Scientist: The site on this Lactobacillaceae acylphosphatase mixes greasy helical side chains with positive charges and glycine-containing loops. How should a nanobody cover such a surface?

The target sequence is: MITNEIIVHGLVQGVGFRFMTKLVADQLHVFGTVENLANGDVRIVAQADSETMTHFLTKIKASPSPSGHVETMQVRELTDVQPLHSFRVTG

The starting nanobody is: EVKLVESGGGLVQPGGSLRLSCAASGSTSILYLMGWYRQTPGKQRDLVADILPDGDTEYGDSVKGRFTISRDNTKNTVYLQMNSLKPEDTAVYYCYGVLTTLDHYWGQGTQVTVSS

Folding the sequences together gives this model.
């Protein structure tokens, strides 16, 4: 079980990115959150096993939204995170 | 197989209103995400609005405050109320839907023209 913070930069706000991220997460059984940041980036917190995390990150990098485009994606592992049980759009 | 059928497009004067409808047929399942994209010649399709089954919505910046998306889950239909229309809103409007299986569907498009 890995928990990552993913900061997504690109054409990712106002393009359906967060809603499609939640759909992908629910389909893959990834728990966490997704939110828009004030600087135009999207912040994702994702918790899953290693294999599932790899699939999730691949789908996010390819942009789950048809009008979105991911330029960069910064992934950082978080430690001491409580187990999560859902994926939610928080902001 | 799912088919999305748009209606309600047309010609309208600046400041006018239009209401688009899109009905999904050929599936017994509710679409997870429904929405509208628009495209002008030579450009990519841009998000206008989308809506989840629980009513959560998202809008493109250029239409926020002027357009309202809604859905009727019992009819598998999405609506777009477009108010205060501007010449810049002229485009082909495409209905868009996604099943929980991640299958994506596009309508054929309906022309909206805002001109005096």
């Amino acid at each position: 079980m890995i928990t990552n913070e993913i900061i997504v930069h690109g054409l990712v706000q106002g393009v359906g990115f967060r809603f499609m991220t939640k759909l992908v997460a629910d389909q893959l059984h990834v728990f966490g959150t997704v939110e828009n940041l004030a600087n135009g980036d999207v912040r994702i917190v994702a918790q899953a096993d290693s294999e599932t995390m790899t699939h999730f990150l691949t789908k996010i990098k390819a942009s789950p939204s048809p009008s979105g485009h991911v330029e960069t994606m910064q992934v950082r592992e978080l430690t001491d995170v409580q187990p999560l049980h859902s994926f939610r759009v928080t902001g | 197989e799912v088919k999305l059928v748009e209606s309600g497009g047309g010609l309208v004067q600046p400041g006018g209103s239009l209401r688009l409808s899109c009905a999904a047929s050929g599936s017994t399942s509710i679409l997870y995400l429904m929405g509208w994209y628009r495209q002008t010649p030579g450009k990519q399709r841009d998000l206008v609005a989308d809506i989840l089954p629980d009513g959560d919505t998202e809008y493109g910046d250029s239409v926020k405050g002027r357009f309202t998306i809604s859905r009727d889950n019992t009819k598998n239909t999405v609506y777009l109320q477009m108010n205060s229309l501007k010449p810049e809103d002229t485009a082909v409007y495409y209905c868009y839907g996604v099943l929980t299986t991640l299958d994506h569907y596009w309508g054929q498009g309906t022309q909206v023209t805002v001109s005096s």

Colleague: All structures and binding outcomes here are computed, not measured. Numbering is sequential along each chain, without an antibody scheme. Substitutions are always in the binder, and each variant is compared with the template, the best design so far.

Scientist: Would you expect T to R at position 57, with T to V at position 101, to loosen the binder's hold?

Colleague: No, the predicted hold tightens, and this becomes the template. In CDR3, T101 only grazes the target's Q27, whereas V101 packs against its L23, V24 and Q27. Replacing a hydroxyl with a methyl plausibly suits that greasy helix. Position 57 stays marginal, though neither substitution is tested alone.

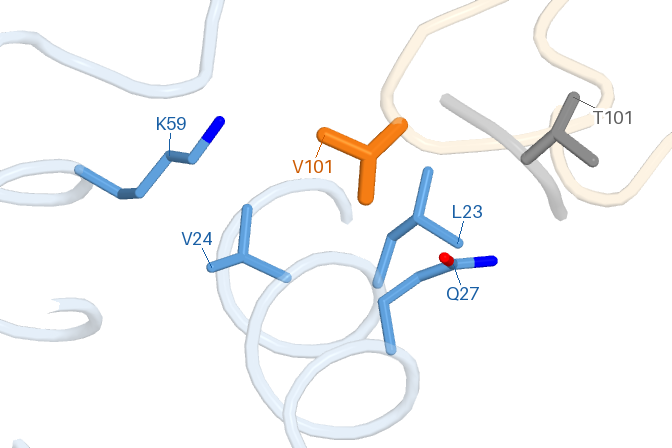
T to V at position 101 beside the target's L23, V24 and Q27, with the old side chain gray, the new orange and target residues blue. In every panel, a dashed line is a polar contact in that particular model; a bond that most other predictions lack is treated as absent in the text.

Scientist: What's E to L at position 58 likely to do to binding?

Colleague: It is predicted to diminish it greatly. E58, in CDR2, forms a salt bridge with the target's R18 and lies against its F19. Leucine cannot pair charges, which may matter in this template, and no reliable pose emerges.

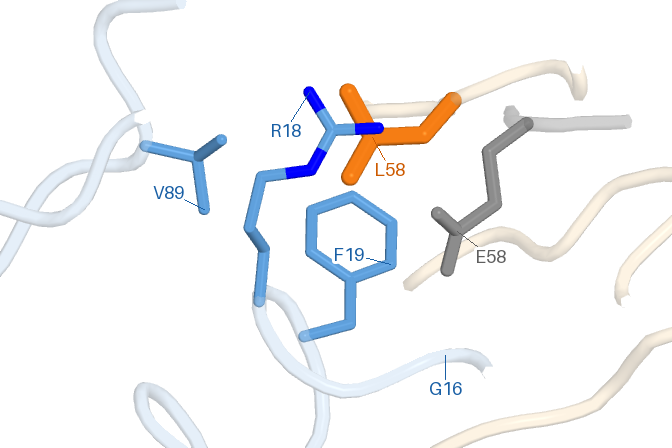
E to L at position 58, near the target's R18 and F19.

Scientist: Is the variant with D to E at position 54 stronger or weaker than the template?

Colleague: Neither; it is predicted to bind about equally, so the template stays. Neither acid makes a lasting target contact from this CDR2 position.

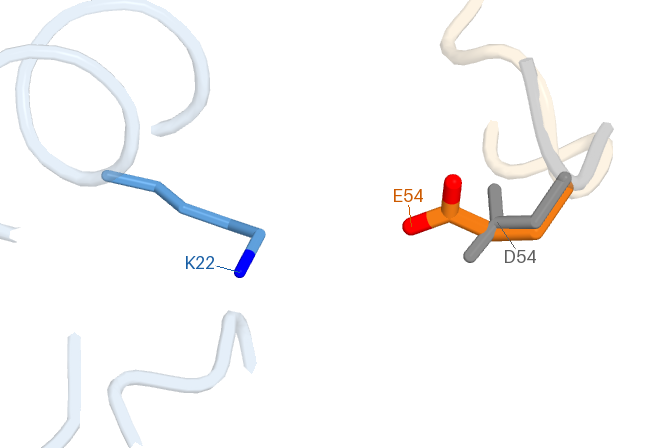
D to E at position 54, with the target's K22.

Scientist: Would D to V at position 50, with T to Y at position 100, loosen the hold?

Colleague: No, the modelled hold is essentially unchanged, and neither is kept. V50 rests on the target's F19 as D50 does, and Y100 turns a glancing contact with its Q27 into packing. The binder's Y37 gains a backbone hydrogen bond to the target while its Y32 loses one, so the effects may cancel.

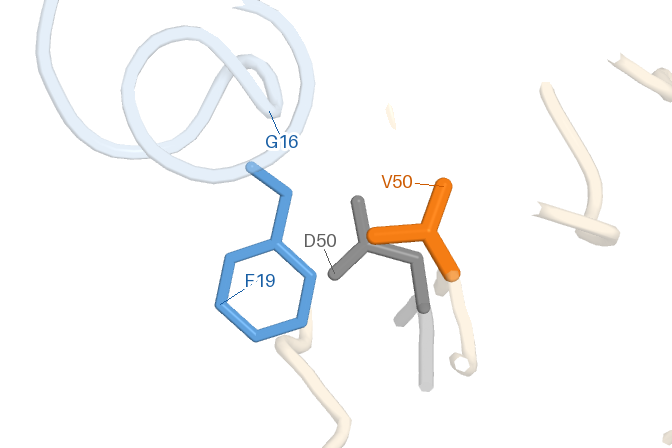
D to V at position 50, near the target's G16 and F19.

Scientist: What should come of Y to K at position 32, L to I at position 52 and Y to S at position 96?

Colleague: Weaker binding is predicted, with no dependable pose. In the template, Y32 in CDR1 hydrogen-bonds to the backbone of the target's F19 and packs against its L23. L52 also meets that F19, and Y96 covers the target's P66. Any of these could be disturbed.

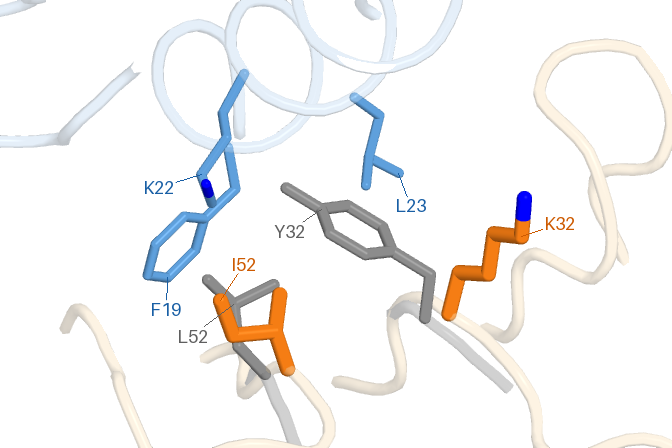
Y to K at position 32 and L to I at position 52, by the target's F19, K22 and L23.

Scientist: Do D to A at position 56 and Y to K at position 96 make a stronger or weaker binder?

Colleague: A much weaker one, by prediction, with no settled pose. Alanine shortens a side chain touching the target's F19. Aromatic rings stack well on proline, so lysine may be a poor partner for the target's P66.

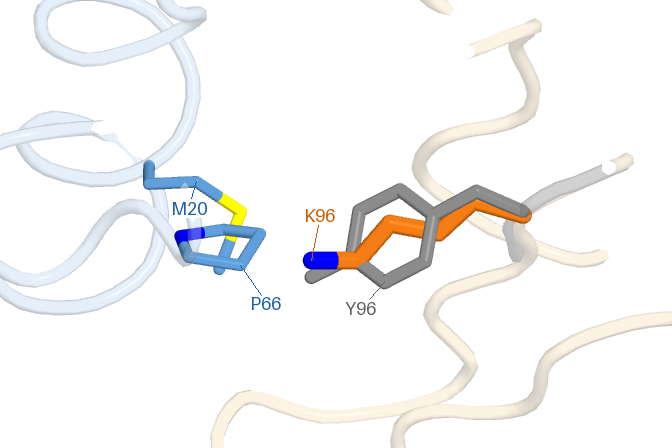
Y to K at position 96, overlaid near the target's M20 and P66.

Scientist: Would you expect D to Y at position 50, L to Y at position 52 and V to A at position 101 to loosen the hold?

Colleague: Yes, it is predicted to loosen, and the pose is uncertain. Two tyrosines may crowd the target's F19, where smaller side chains already fit, while alanine offers the helix less surface than valine.

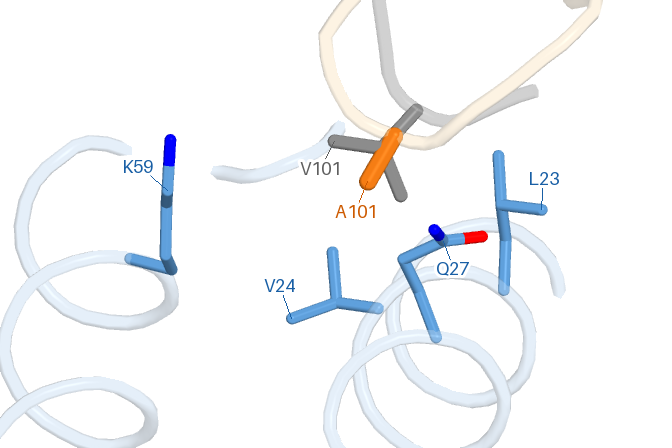
V to A at position 101, beside the target's L23, V24 and Q27.

Scientist: What's E to Y at position 58 likely to do?

Colleague: It is expected to diminish binding sharply. A ring might seem to suit the target's R18 and F19, but it sacrifices the salt bridge, and no convincing pose shows anything replacing it.

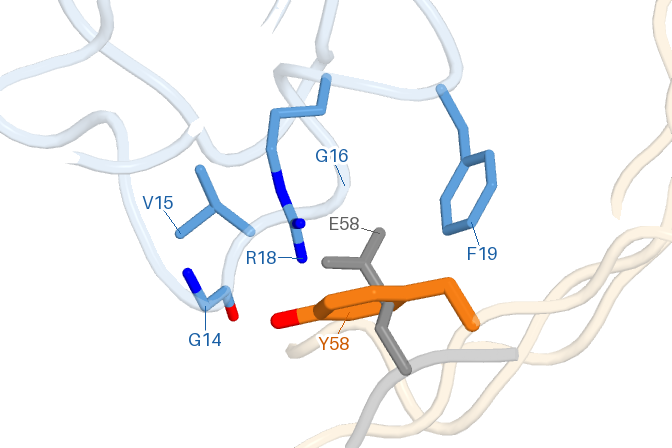
E to Y at position 58, near the target's G16, R18 and F19.

Scientist: Stronger or weaker with Y to V at position 32, L to F at position 52 and E to T at position 58?

Colleague: Far weaker in the prediction, with no trustworthy pose. All three original residues contact the target's F19, and the side-chain hydrogen-bond donor at 32 and the charge at 58 go together, so blame cannot be divided.

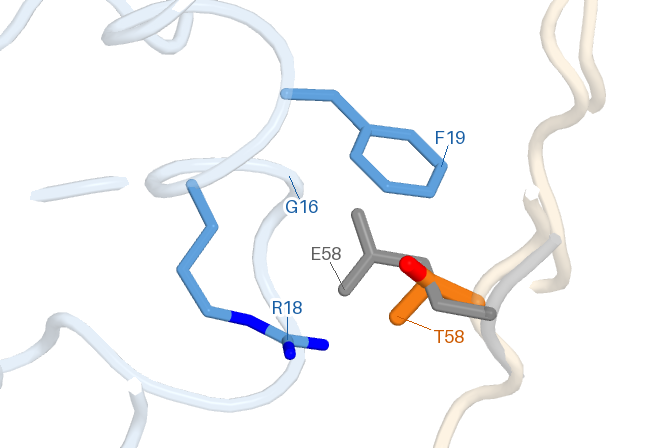
E to T at position 58, overlaid near the target's R18 and F19.

Scientist: Would L to D at position 52, E to K at position 58 and Y to L at position 96 loosen the hold?

Colleague: Yes, the computed hold loosens greatly, leaving no clear pose. Lysine could repel the target's R18, aspartate puts charge where leucine meets its F19, and its P66 loses an aromatic partner.

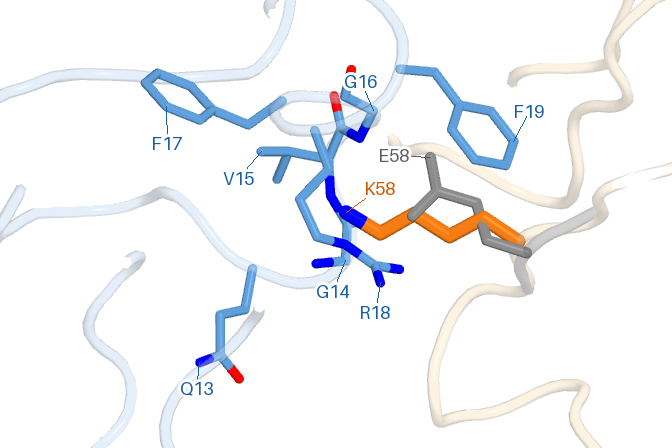
E to K at position 58, overlaid near the target's R18 and F19.

Scientist: What are S to F at position 29, Y to S at position 32 and E to L at position 58 likely to do?

Colleague: They are predicted to enhance binding, and all three enter the template. L58 packs against the target's R18 and F19 without a salt bridge. Position 29 still makes no stable contact, and S32 only brushes the target's L23, which the binder's L33 now reaches. Framework Y37 leaves the target's P66 for its V15, packing there and hydrogen-bonding to the backbone. Since L58 alone fares badly, its value depends on its companions; perhaps the smaller residue at 32 lets the binder resettle.

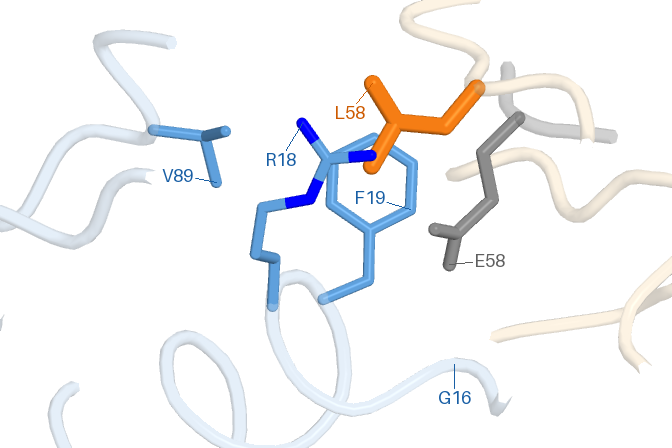
E to L at position 58, with the target's R18, F19 and V89.

Scientist: Stronger or weaker with R to N at position 57 and L to D at position 58?

Colleague: Weaker, as modelled. D58 restores a salt bridge to the target's R18, and position 57 remains marginal. However, the binder's L33 loses the target's M20, and its L47 loses the target's G16. Despite small gains elsewhere, restoring the charge pair does not ensure a better fit.

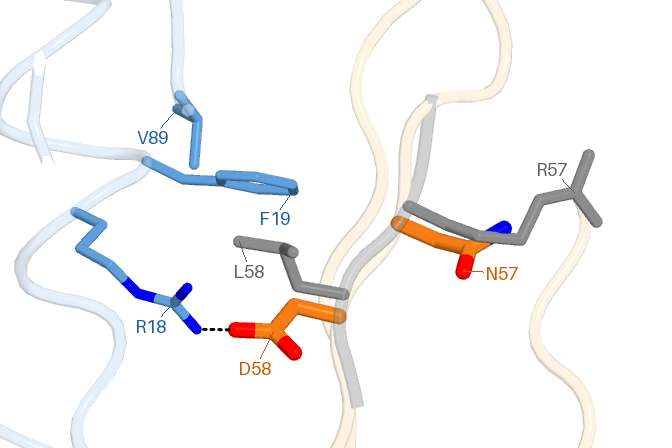
L to D at position 58 and R to N at position 57, near the target's R18, F19 and V89.

Scientist: Would S to P at position 32, with D to L at position 56, loosen the hold?

Colleague: Yes, markedly in the prediction, and no firm pose appears. Proline may strain CDR1, or leucine may fit beside the target's F19 less well than aspartate.

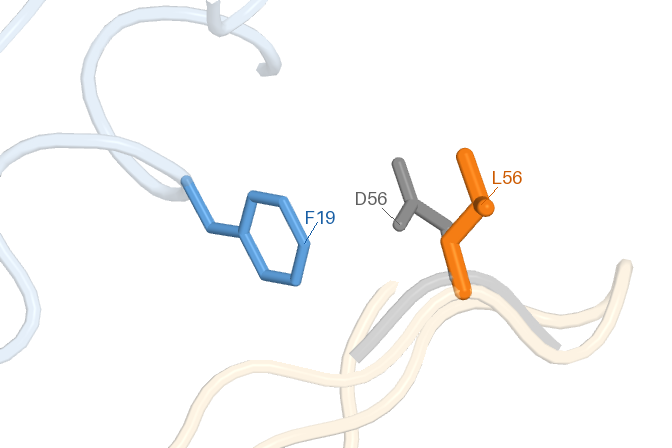
D to L at position 56, overlaid near the target's F19.

Scientist: What's the likely effect of Y to T at position 96 and V to D at position 98?

Colleague: Much weaker binding is predicted, with the pose unresolved. V98 in CDR3 sits against the target's M20 and L23, where burying an acid would probably be costly. Threonine also removes the ring from the target's P66.

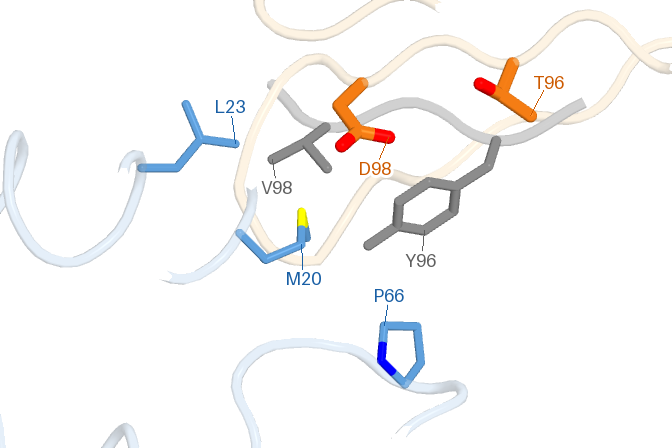
V to D at position 98 and Y to T at position 96, by the target's M20, L23 and P66.

Scientist: Does P to S at position 53 give a stronger or weaker binder?

Colleague: A stronger one, by prediction, and it becomes the template. Neither residue steadily touches the target, and the binder's L33 even loses the target's M20, so contacts don't explain it. Serine might let CDR2 relax.

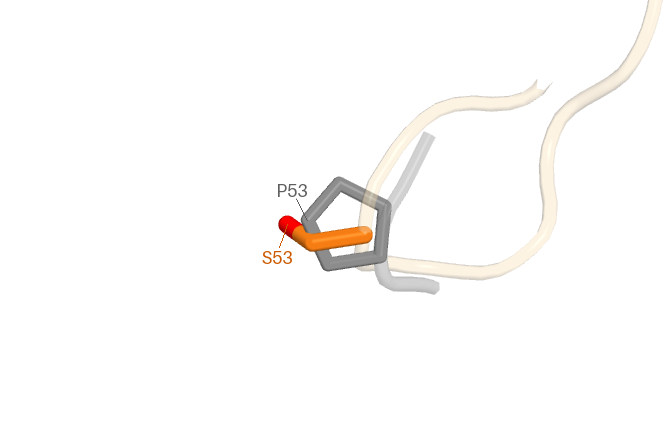
P to S at position 53, with no target residue close enough to draw.

Scientist: Would L to F at position 33 and Y to E at position 96 loosen the hold?

Colleague: Yes, the modelled hold loosens severely, with no credible pose. Phenylalanine may be too bulky where L33 meets the target's F19 and L23, and glutamate offers its P66 charge instead of a ring.

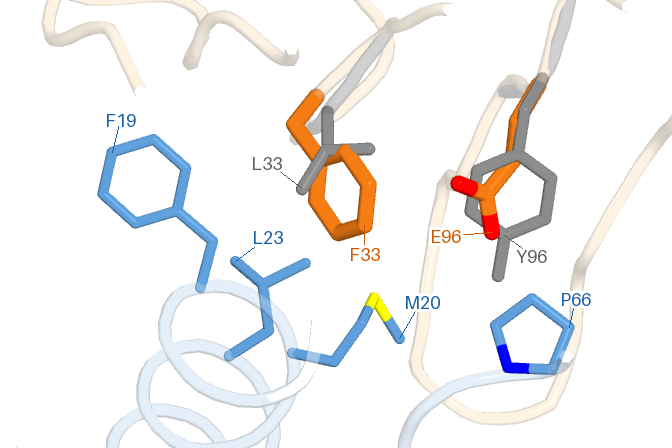
L to F at position 33 and Y to E at position 96, overlaid near the target's F19, L23 and P66.

Scientist: What are D to E at position 54 and L to D at position 102 likely to do?

Colleague: They are expected to enhance binding, and both join the template. L102 merely skims the target's K59, whereas D102 forms a salt bridge with it. E54 makes no lasting contact and was neutral alone earlier, so the new charge pair is the probable cause.

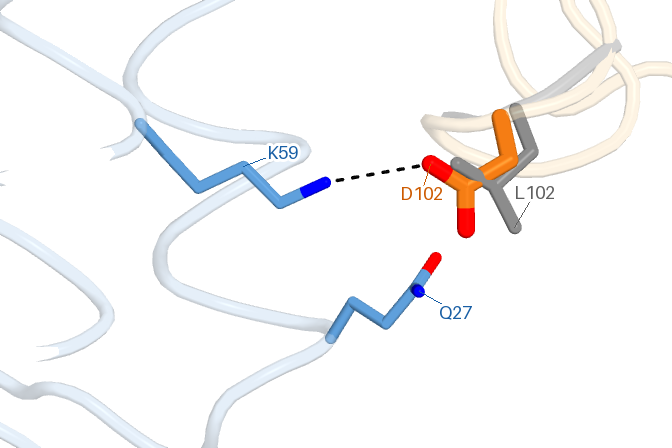
L to D at position 102, with the target's Q27 and K59.

Scientist: Stronger or weaker with I to D at position 51?

Colleague: Weaker, as computed. I51 hardly meets the target's F19, and D51 has no steady contact. Other contacts shift: some appear, but the binder's Y37 loses both its interactions with the target's V15. Isoleucine may support CDR2 from within.

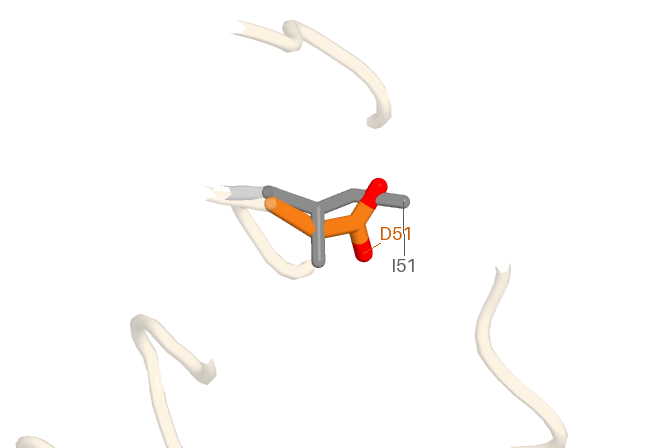
I to D at position 51, with no target residue close enough to draw.

Scientist: Would D to Y at position 56, Y to F at position 96 and V to T at position 101 loosen the hold?

Colleague: Yes, it is predicted to loosen greatly, with no secure pose. Tyrosine adds bulk beside the target's F19, position 96 keeps its ring but loses its hydroxyl, and threonine returns polarity to valine's contact with the target's L23 and V24. Any could contribute.

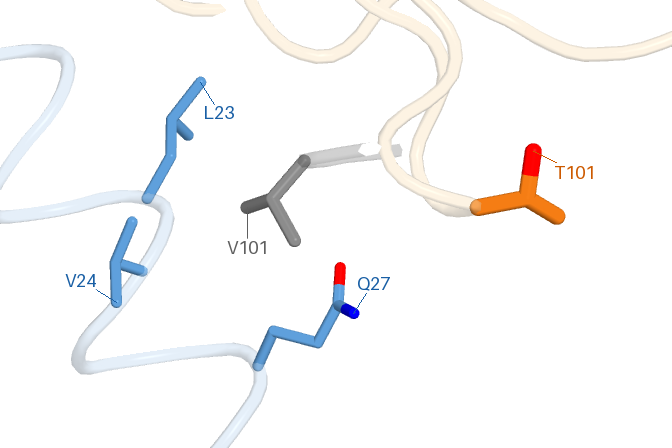
V to T at position 101, overlaid beside the target's L23, V24 and Q27.

Scientist: Which design is best overall?

Colleague: The template carrying F29, S32, S53, E54, R57, L58, V101 and D102. It has a confidently modelled interface and is predicted to bind far better than the start.

Its sequence is: EVKLVESGGGLVQPGGSLRLSCAASGSTFILSLMGWYRQTPGKQRDLVADILSEGDRLYGDSVKGRFTISRDNTKNTVYLQMNSLKPEDTAVYYCYGVLTVDDHYWGQGTQVTVSS

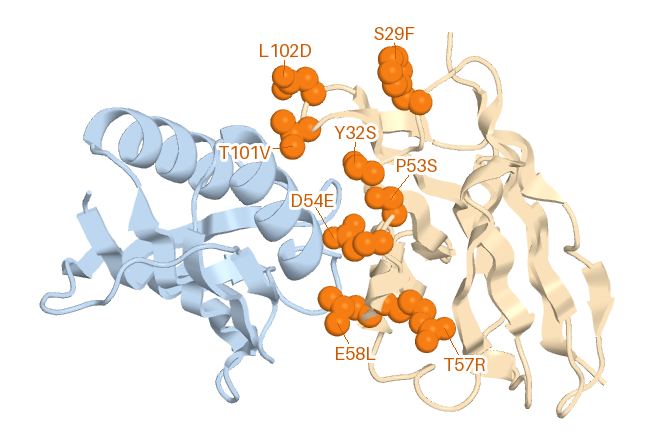
The final complex, with the target pale blue, the binder pale orange and side chains that differ from the start as orange spheres.

Scientist: So what does this target want?

Colleague: The predictions favor modest hydrophobic side chains on its helix: binder L33, L52, V98 and V101 cover the target's F19, M20, L23 and V24. Binder D50 and D56 also flank that F19, and an acid at 102 pairs with the target's K59. Leucine at 58 suits the target's R18 and F19, but only alongside F29 and S32 in these variants.

On the target's loops, the predictions favor binder Y96 and W106 against P66, with framework Y37, Q44, R45 and L47 hydrogen-bonding to the backbone at the target's G14, V15 and S67. Every variant replacing Y96 is predicted to fare worse, though each has other substitutions too. The predictions also argue against an acid at 51 and, less certainly because substitutions are combined, against extra rings around the target's F19, an acid at 98 or a positive charge at 58.